Client: This site mixes greasy, aromatic patches with charged and polar loops, and a small helical binder has to suit both. The target is a pyridoxamine 5'-phosphate oxidase N-terminal domain-containing protein.

Its sequence: MPKADTLSPGAVKLLQEPQLAHFTTLMTDSAPQTTPVWVDVEPDGSHVLINTADARLKMQNIERDPRVSVSVVDRGNDWRYALVRGTVVERRHDGADDHIDKMAQKYLGQERYPYHQPTERRVILRIKPDHVLERGV

The starting 69-residue minibinder: MTREERRRIAAILYETLRELDRILRRLEKAGGGNPVAINNVESAIMYVFEALFILEREAREDDAAARSS

Co-folded model of the target and the binder:
Amino acid sequence: MPKADTLSPGAVKLLQEPQLAHFTTLMTDSAPQTTPVWVDVEPDGSHVLINTADARLKMQNIERDPRVSVSVVDRGNDWRYALVRGTVVERRHDGADDHIDKMAQKYLGQERYPYHQPTERRVILRIKPDHVLERGV
Amino acid sequence: MTREERRRIAAILYETLRELDRILRRLEKAGGGNPVAINNVESAIMYVFEALFILEREAREDDAAARSS
């Protein structure tokens, strides 16, 4: 997987589309744990963004070991994809409720995320790439 | 698939999401239930969202085809 610290404009476009992503974190024994997620990206390709919640297992994994991977494949074209290996460099709560609402608009066509909980604190994970493989973008 | 059948399936999927979310919250409250079980319920929620996305996209495509004919 080639070294890169940004995604190309074509990969940015792919991640801005409502594609399903798979996010991998490392368990205590370094075993990979993979979960489907909604994905976003900063427009300059500098960081991949994932919205989750404080109490989730992926947050515990990242706190121990911030190394992660993200896989995004076009729903209609298996040869159009971006594979990202990187590090979670920030866990941002500020703006995270607005950001999951943005994801609900992107993926569900709904103004607000339907499953906000008063006791759940949303968080944006900012992932800095260090290796990126792109095809068909 | 008919528009009416698609709506019925979507309604069932939304009810399924409500139940899966309830299960996830109960597992988290139990003081860190089995992490594999929590991960699998999270994944199920996301794949139900995916099914809803596909059904909504098909509805938009059917509507567009009807307008162009």

Consultant: Every structure and outcome here is computed by a prediction model, not measured in an assay. Mutations are always in the binder, and each candidate is compared with the baseline, the best design so far.

Client: Take D21A, E56R and A66R. On helix 1, D21 grazes target Q117; on helix 2, E56 and A66 have no lasting contact. Do they confer improved predicted recognition?

Consultant: Yes, predicted recognition improves, and this becomes the baseline. A21 rests on target Y115 and makes a backbone hydrogen bond to Q117, while binder R56 reaches target L108. R66 stays free, so the other two seem likelier contributors, though neither is isolated.

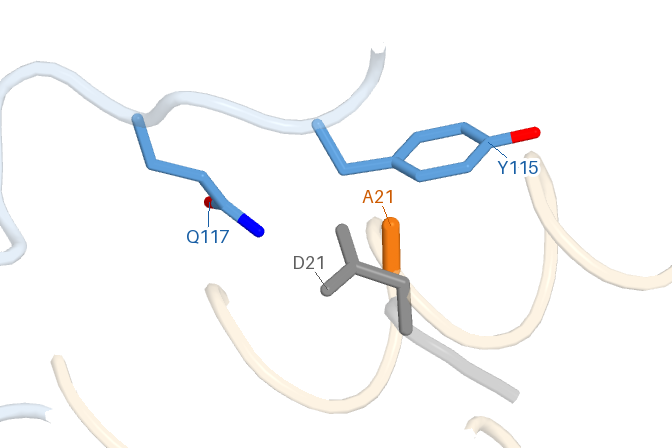
D21A beside target Y115 and Q117, with the old side chain gray, the new one orange and target residues blue. Here and below, any dashes link polar atoms that lie close in one sampled model; the text goes by what most predictions agree on, which may be fewer bonds.

Client: F53 lies against target P18, R75 and Y107. Might F53V be expected to bind more poorly?

Consultant: No; it is predicted to bind far better and is carried forward. V53 keeps only target Y107, but binder I54 now meets target R75, and binder R56 hydrogen-bonds to the target's K106 backbone. Binder Y14 trades its bond to target Q110 for a backbone bond to Y115. Removing the bulky ring may let the helix settle.

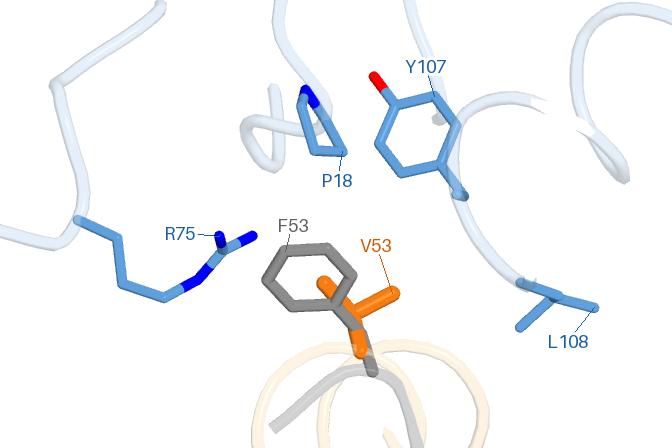
F53V with target P18, R75, Y107 and L108.

Client: R25 hydrogen-bonds to target Q117, I38 brushes target R56, and N39 touches target L57. What do R25D, I38M and N39S do to modelled binding?

Consultant: They strengthen it in the model and join the baseline. D25 hydrogen-bonds to target T119, M38 grazes target A55, and S39 keeps target L57. Binder Y14 regains target Q110 and binder R18 meets target Y115, while binder E28 leaves both a salt bridge with target R56 and the like charge of E120. Helix 1 may sit better, but no single mutation earns the credit.

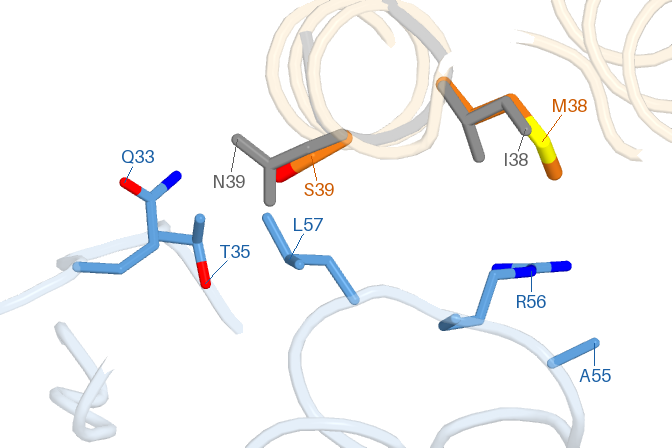
N39S and I38M near target Q33, T35, A55, R56 and L57.

Client: Y14 hydrogen-bonds to target Q110 and Y115, V36 skims target L57, and E42 forms salt bridges with target R56 and K58. Do Y14Q, V36F and E42L strengthen the predicted hold?

Consultant: No, predicted binding gets far weaker, so the baseline stays. No reliable pose emerges. Leucine cannot pair with those two positive charges, which is one plausible cause.

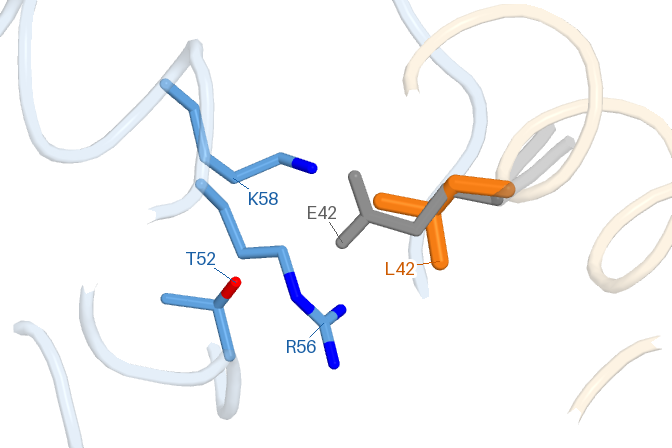
E42L, laid onto the earlier design's pose, with target T52, R56 and K58.

Client: R22 has no consistent partner on the target. Does R22E improve computed recognition?

Consultant: No; computed recognition is essentially unaffected, and the mutation is dropped. Binder R18 loses target Y115, but E22 is unengaged too, probably explaining why reversing the charge matters little.

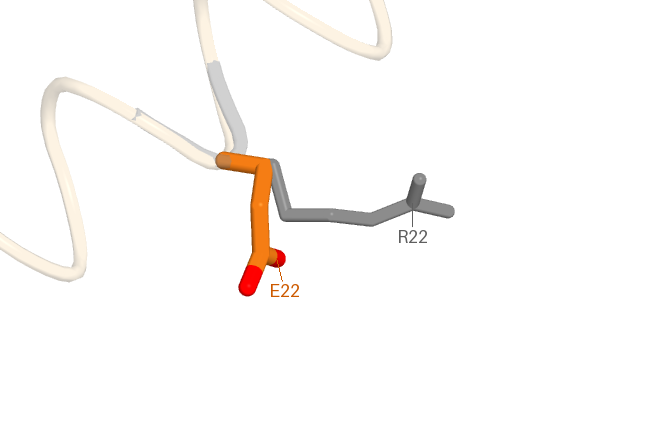
R22E, with no target residue close enough to draw.

Client: L17 leans on target Y115, S43 on target P36, and M46 on target P36, V37 and W38. Might a candidate with L17Y, S43Y and M46V be expected to bind more poorly?

Consultant: Yes, much poorer binding is expected, and it is set aside. The model cannot place it with confidence. Tyrosine may crowd the target strand while valine falls short of it, but that is conjecture.

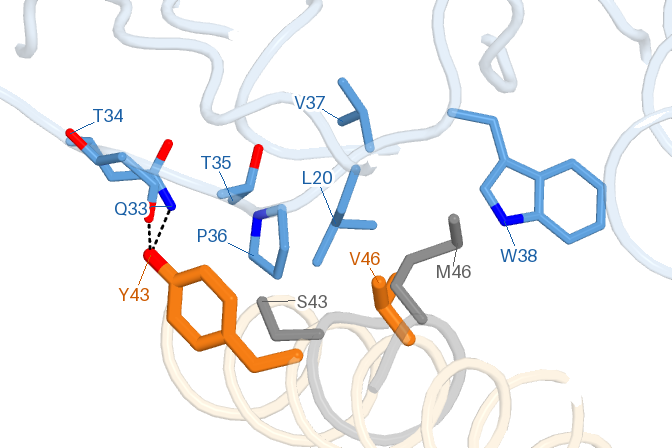
M46V and S43Y by target L20 and the stretch from Q33 to W38.

Client: Next are Y14L, P35L and R56H. Y14 bonds to target Q110 and Y115, and P35 touches target L57. Binder R56 bonds to the target's K106 backbone and lies along L108 and G109. What happens to predicted binding?

Consultant: Predicted binding weakens greatly, so none is kept. L14 retains only the backbone bond to target Y115, L35 adds target Q60, and H56 scarcely reaches target L108. The lost hydrogen bonds may be responsible.

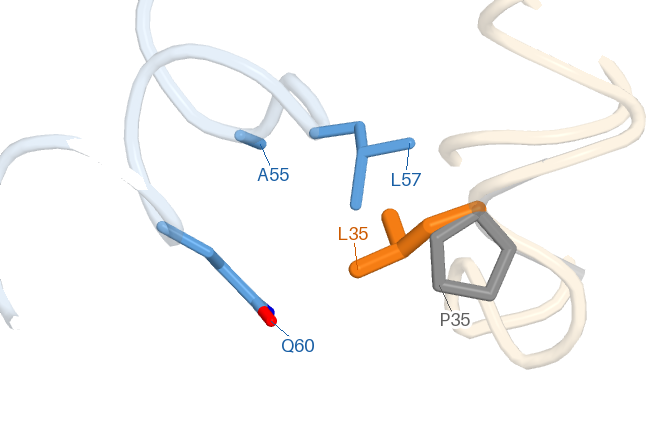
P35L with target A55, L57 and Q60.

Client: Does P35L alone, changing that contact with target L57, strengthen the modelled hold?

Consultant: No, modelled binding stays roughly where it was, and proline remains. Leucine again touches target L57 and Q60. This points to Y14L, R56H or both as the source of the previous loss.

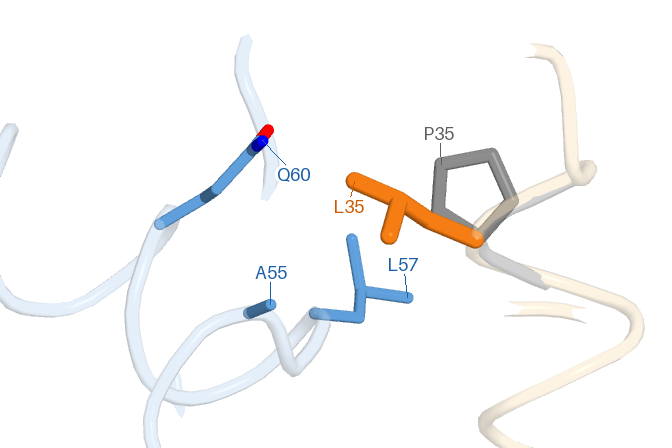
P35L alone beside target A55, L57 and Q60.

Client: F49 sits among target W38, L108, Y113 and Y115. Does F49Y confer improved predicted recognition?

Consultant: No, predicted recognition worsens, so phenylalanine stays. Tyrosine has the same neighbours, so the contacts don't explain it. Burying a hydroxyl without a partner could be the cost.

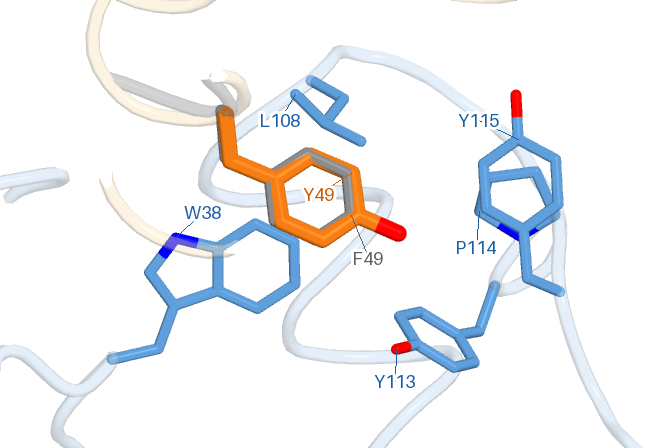
F49Y among target W38, L108, Y113, P114 and Y115.

Client: D25 bonds to target T119, K29 rests against it, and E42 pairs with target R56 and K58. Might D25S, K29A and E42S be expected to impair binding?

Consultant: Yes, poorer binding is expected, and the baseline stands. S25 keeps the bond and touches target Q117, A29 loses contact, and S42 offers just a hydrogen bond to target R56. Losing the salt bridges is a likely cause, though not isolated.

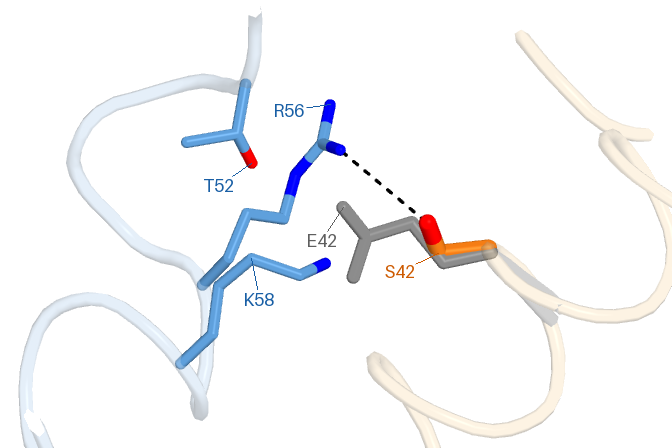
E42S with target T52, R56 and K58.

Client: Consider Y14L, S43F, Y47W and F49Y. Y14 bonds to target Q110 and Y115, S43 touches target P36, and F49 fills the aromatic pocket. Y47 covers target L20 and P36 and bonds to H22. What do these do to computed binding?

Consultant: They weaken it sharply in the model and are discarded. There is no trustworthy pose to read. F49Y is already unfavorable alone, and larger rings near target P36 may add crowding.

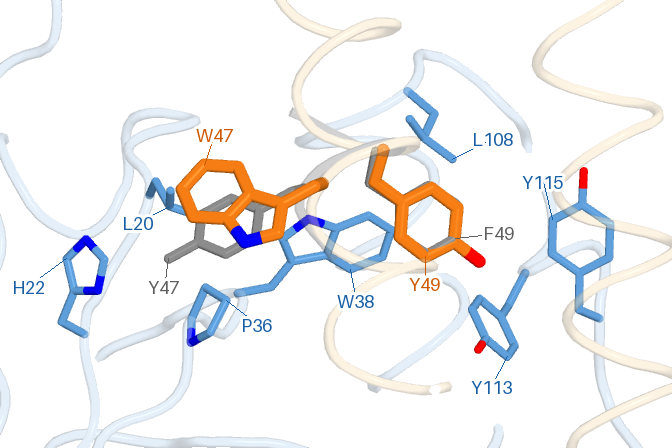
F49Y and Y47W with target L20, H22, P36, W38, L108, Y113 and Y115.

Client: L24 grazes target R56, F49 occupies its pocket, and L52 meets target L108. Do L24Y, F49N and L52F strengthen the predicted hold?

Consultant: No, predicted binding gets much weaker, leaving the baseline unchanged. The binder's placement is uncertain, so I can't separate losing the pocket's ring from adding bulk elsewhere.

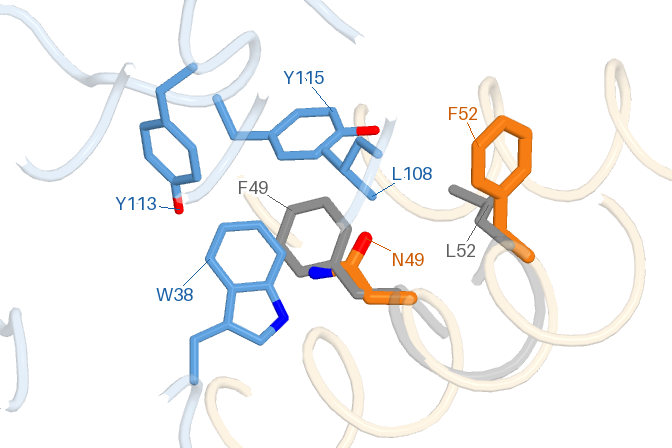
F49N and L52F near target W38, L108, Y113 and Y115.

Client: Does F49K alone, replacing the ring between target W38, L108, Y113 and Y115, improve modelled recognition?

Consultant: No, modelled recognition worsens greatly, and F49 stays. Lysine touches target W38 and hydrogen-bonds to Y113 but loses L108 and Y115. Binder Y14 and Y47 also lose bonds to target Y115 and H22, despite new helix 1 contacts at Q117 and T119. This greasy pocket probably accommodates a charge poorly.

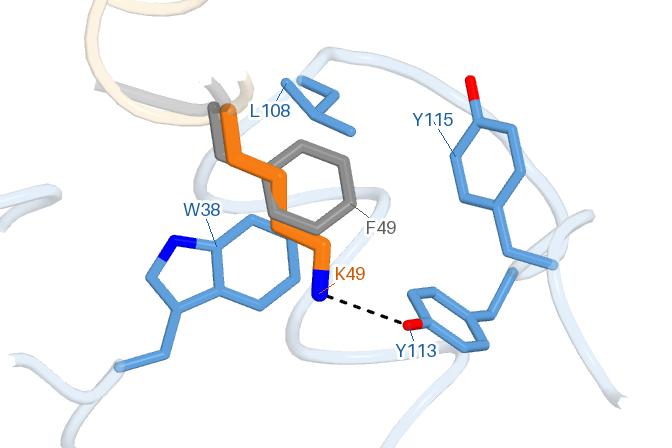
F49K among target W38, L108, Y113 and Y115.

Client: Y14 bonds to target Q110 and Y115, L17 touches target Y115, E28 skims target A55, and binder R57 sits near the like charge of target R75. Might Y14R, L17A, E28N and R57E be expected to impair binding?

Consultant: No; this candidate is predicted to bind better and becomes the baseline. E57 forms a salt bridge with target R75, N28 bonds to target T119, and A17 keeps target Y115. R14 only brushes its old partners, binder A21 shifts from target Y115 to Q117, and binder Y47 loses its bond to target H22. Turning repulsion into attraction plausibly helps, though the mutations come together.

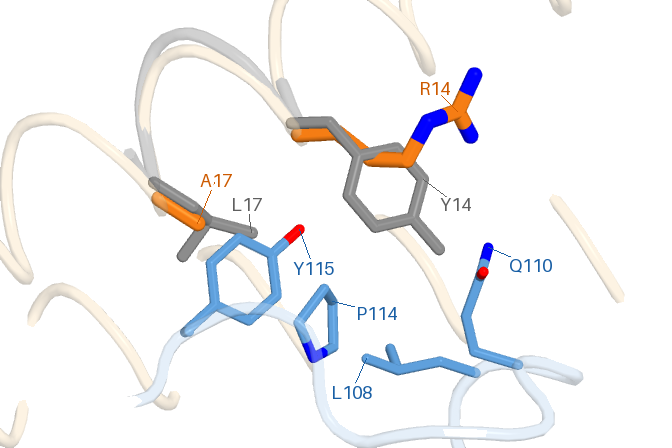
Y14R and L17A with target L108, Q110, P114 and Y115.

Client: K29 rests on target T119. What does K29N do to predicted binding?

Consultant: Nothing notable; predicted binding holds steady, and K29 stays. Asparagine hardly reaches target T119, suggesting this edge contact contributes little.

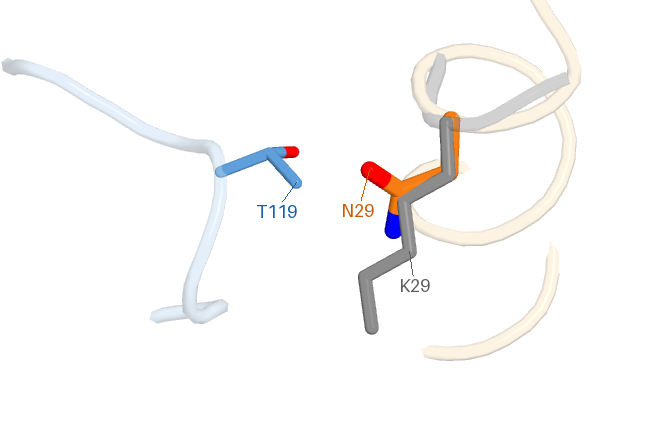
K29N beside target T119.

Client: R14 brushes target Q110 and Y115, R18 leans on target Y115, and M46 spans target P36, V37 and W38. Do R14M, R18K and M46F strengthen the computed hold?

Consultant: No, computed binding stays about level, so they aren't adopted. M14 makes a backbone bond to target Y115, while K18 and F46 keep the same partners. Position 46 apparently accepts another large hydrophobic side chain.

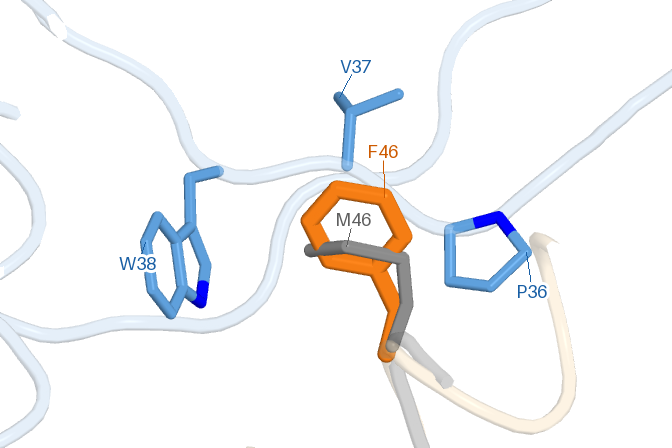
M46F against target P36, V37 and W38.

Client: S43 touches target P36, Y47 covers target L20 and P36, and E50 touches target L20 while pairing with R75. Do S43F, Y47N and E50M confer improved predicted recognition?

Consultant: No, predicted recognition is far worse, and the baseline holds. F43 contacts target T35 and P36, N47 disengages, and M50 touches target L20 and R75 without the salt bridge. Binder L24 and I54 lose target R56 and R75, respectively. The missing ring, missing charge and added bulk could each contribute.

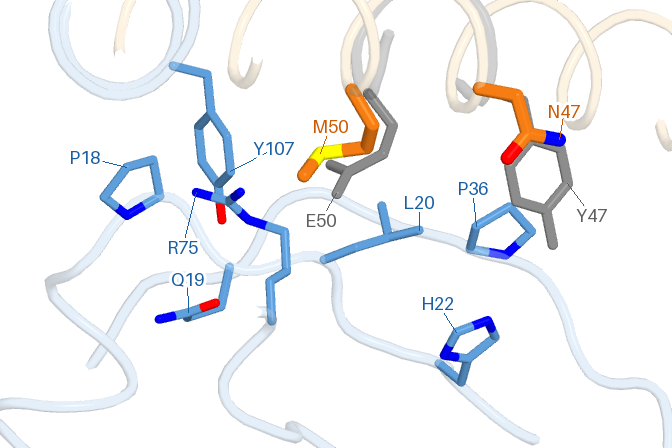
E50M and Y47N near target P18, L20, H22, P36, R75 and Y107.

Client: E42 pairs with target R56 and K58, M46 covers target P36 through W38, and V53 meets target Y107. Might E42D, M46E and V53I be expected to impair binding?

Consultant: Yes, far poorer binding is expected, so they are dropped. D42 keeps the salt bridges and I53 keeps target Y107. E46 touches target P36 and hydrogen-bonds to W38 but loses V37. Binder L52 leaves target L108, although binder Y47 regains target H22. My main suspect is the charge placed on a hydrophobic strand.

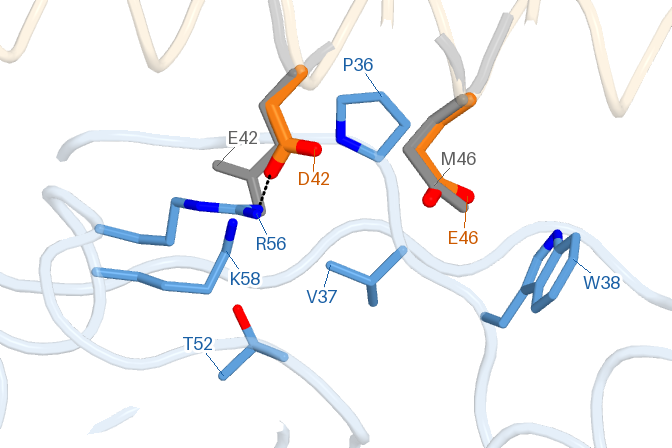
M46E and E42D with target P36, V37, W38, T52, R56 and K58.

Client: R22 now grazes target Q117, N28 bonds to target T119, and F49 fills the aromatic pocket. What do R22N, N28Q and F49N do to modelled binding?

Consultant: They weaken it in the model and aren't kept. N22 bonds to target Q117, and Q28 merely rests on target T119. N49 touches target W38 and L108 and bonds to Y115, but loses Y113. New polar bonds probably cannot make up for the ring's packing, though F49N isn't isolated.

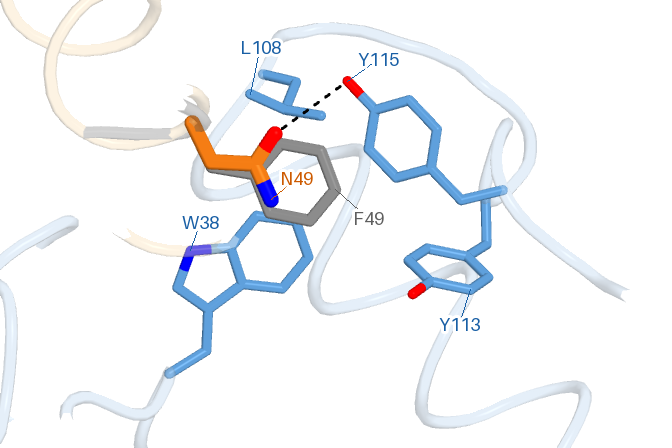
F49N among target W38, L108, Y113 and Y115.

Client: Which design comes out best overall?

Consultant: The one combining Y14R, L17A, D21A, R25D, E28N, I38M, N39S, F53V, E56R, R57E and A66R. It is predicted to bind far better than the start, with a confidently modelled interface.

Its sequence: MTREERRRIAAILRETARELARILDRLNKAGGGNPVAMSNVESAIMYVFEALVILREEAREDDAARRSS

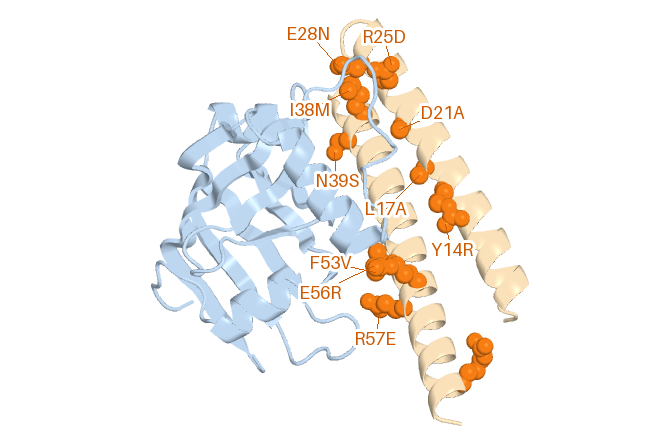
The whole final complex, with the target pale blue, the binder pale orange and side chains that differ from the start as orange spheres.

Client: So what does this target want from a binder?

Consultant: The predictions favor a hydrophobic centre on helix 2. The clearest evidence is for phenylalanine at 49, among target W38, L108, Y113 and Y115, and compact valine at 53 against target Y107. Grouped mutations suggest methionine or phenylalanine at 46, tyrosine at 47 and a small residue at 43, all around target P36.

Around that centre, again judging from grouped mutations, they favor complementary charges: binder E42 facing target R56 and K58, and binder E50 and E57 facing target R75. Arginine at binder 56 reaches the target's K106 backbone. On helix 1, alanines at 17 and 21 and hydrogen-bonding residues at 25 and 28 suit the target loop from Y115 to T119. Binder positions 22, 29 and 35 tolerate the single mutations tried.

The predictions argue against a hydroxyl or positive charge at 49 and phenylalanine at 53. Less certainly, they disfavor an acid at 46, large rings at 43, and removing the acids at 42 and 50.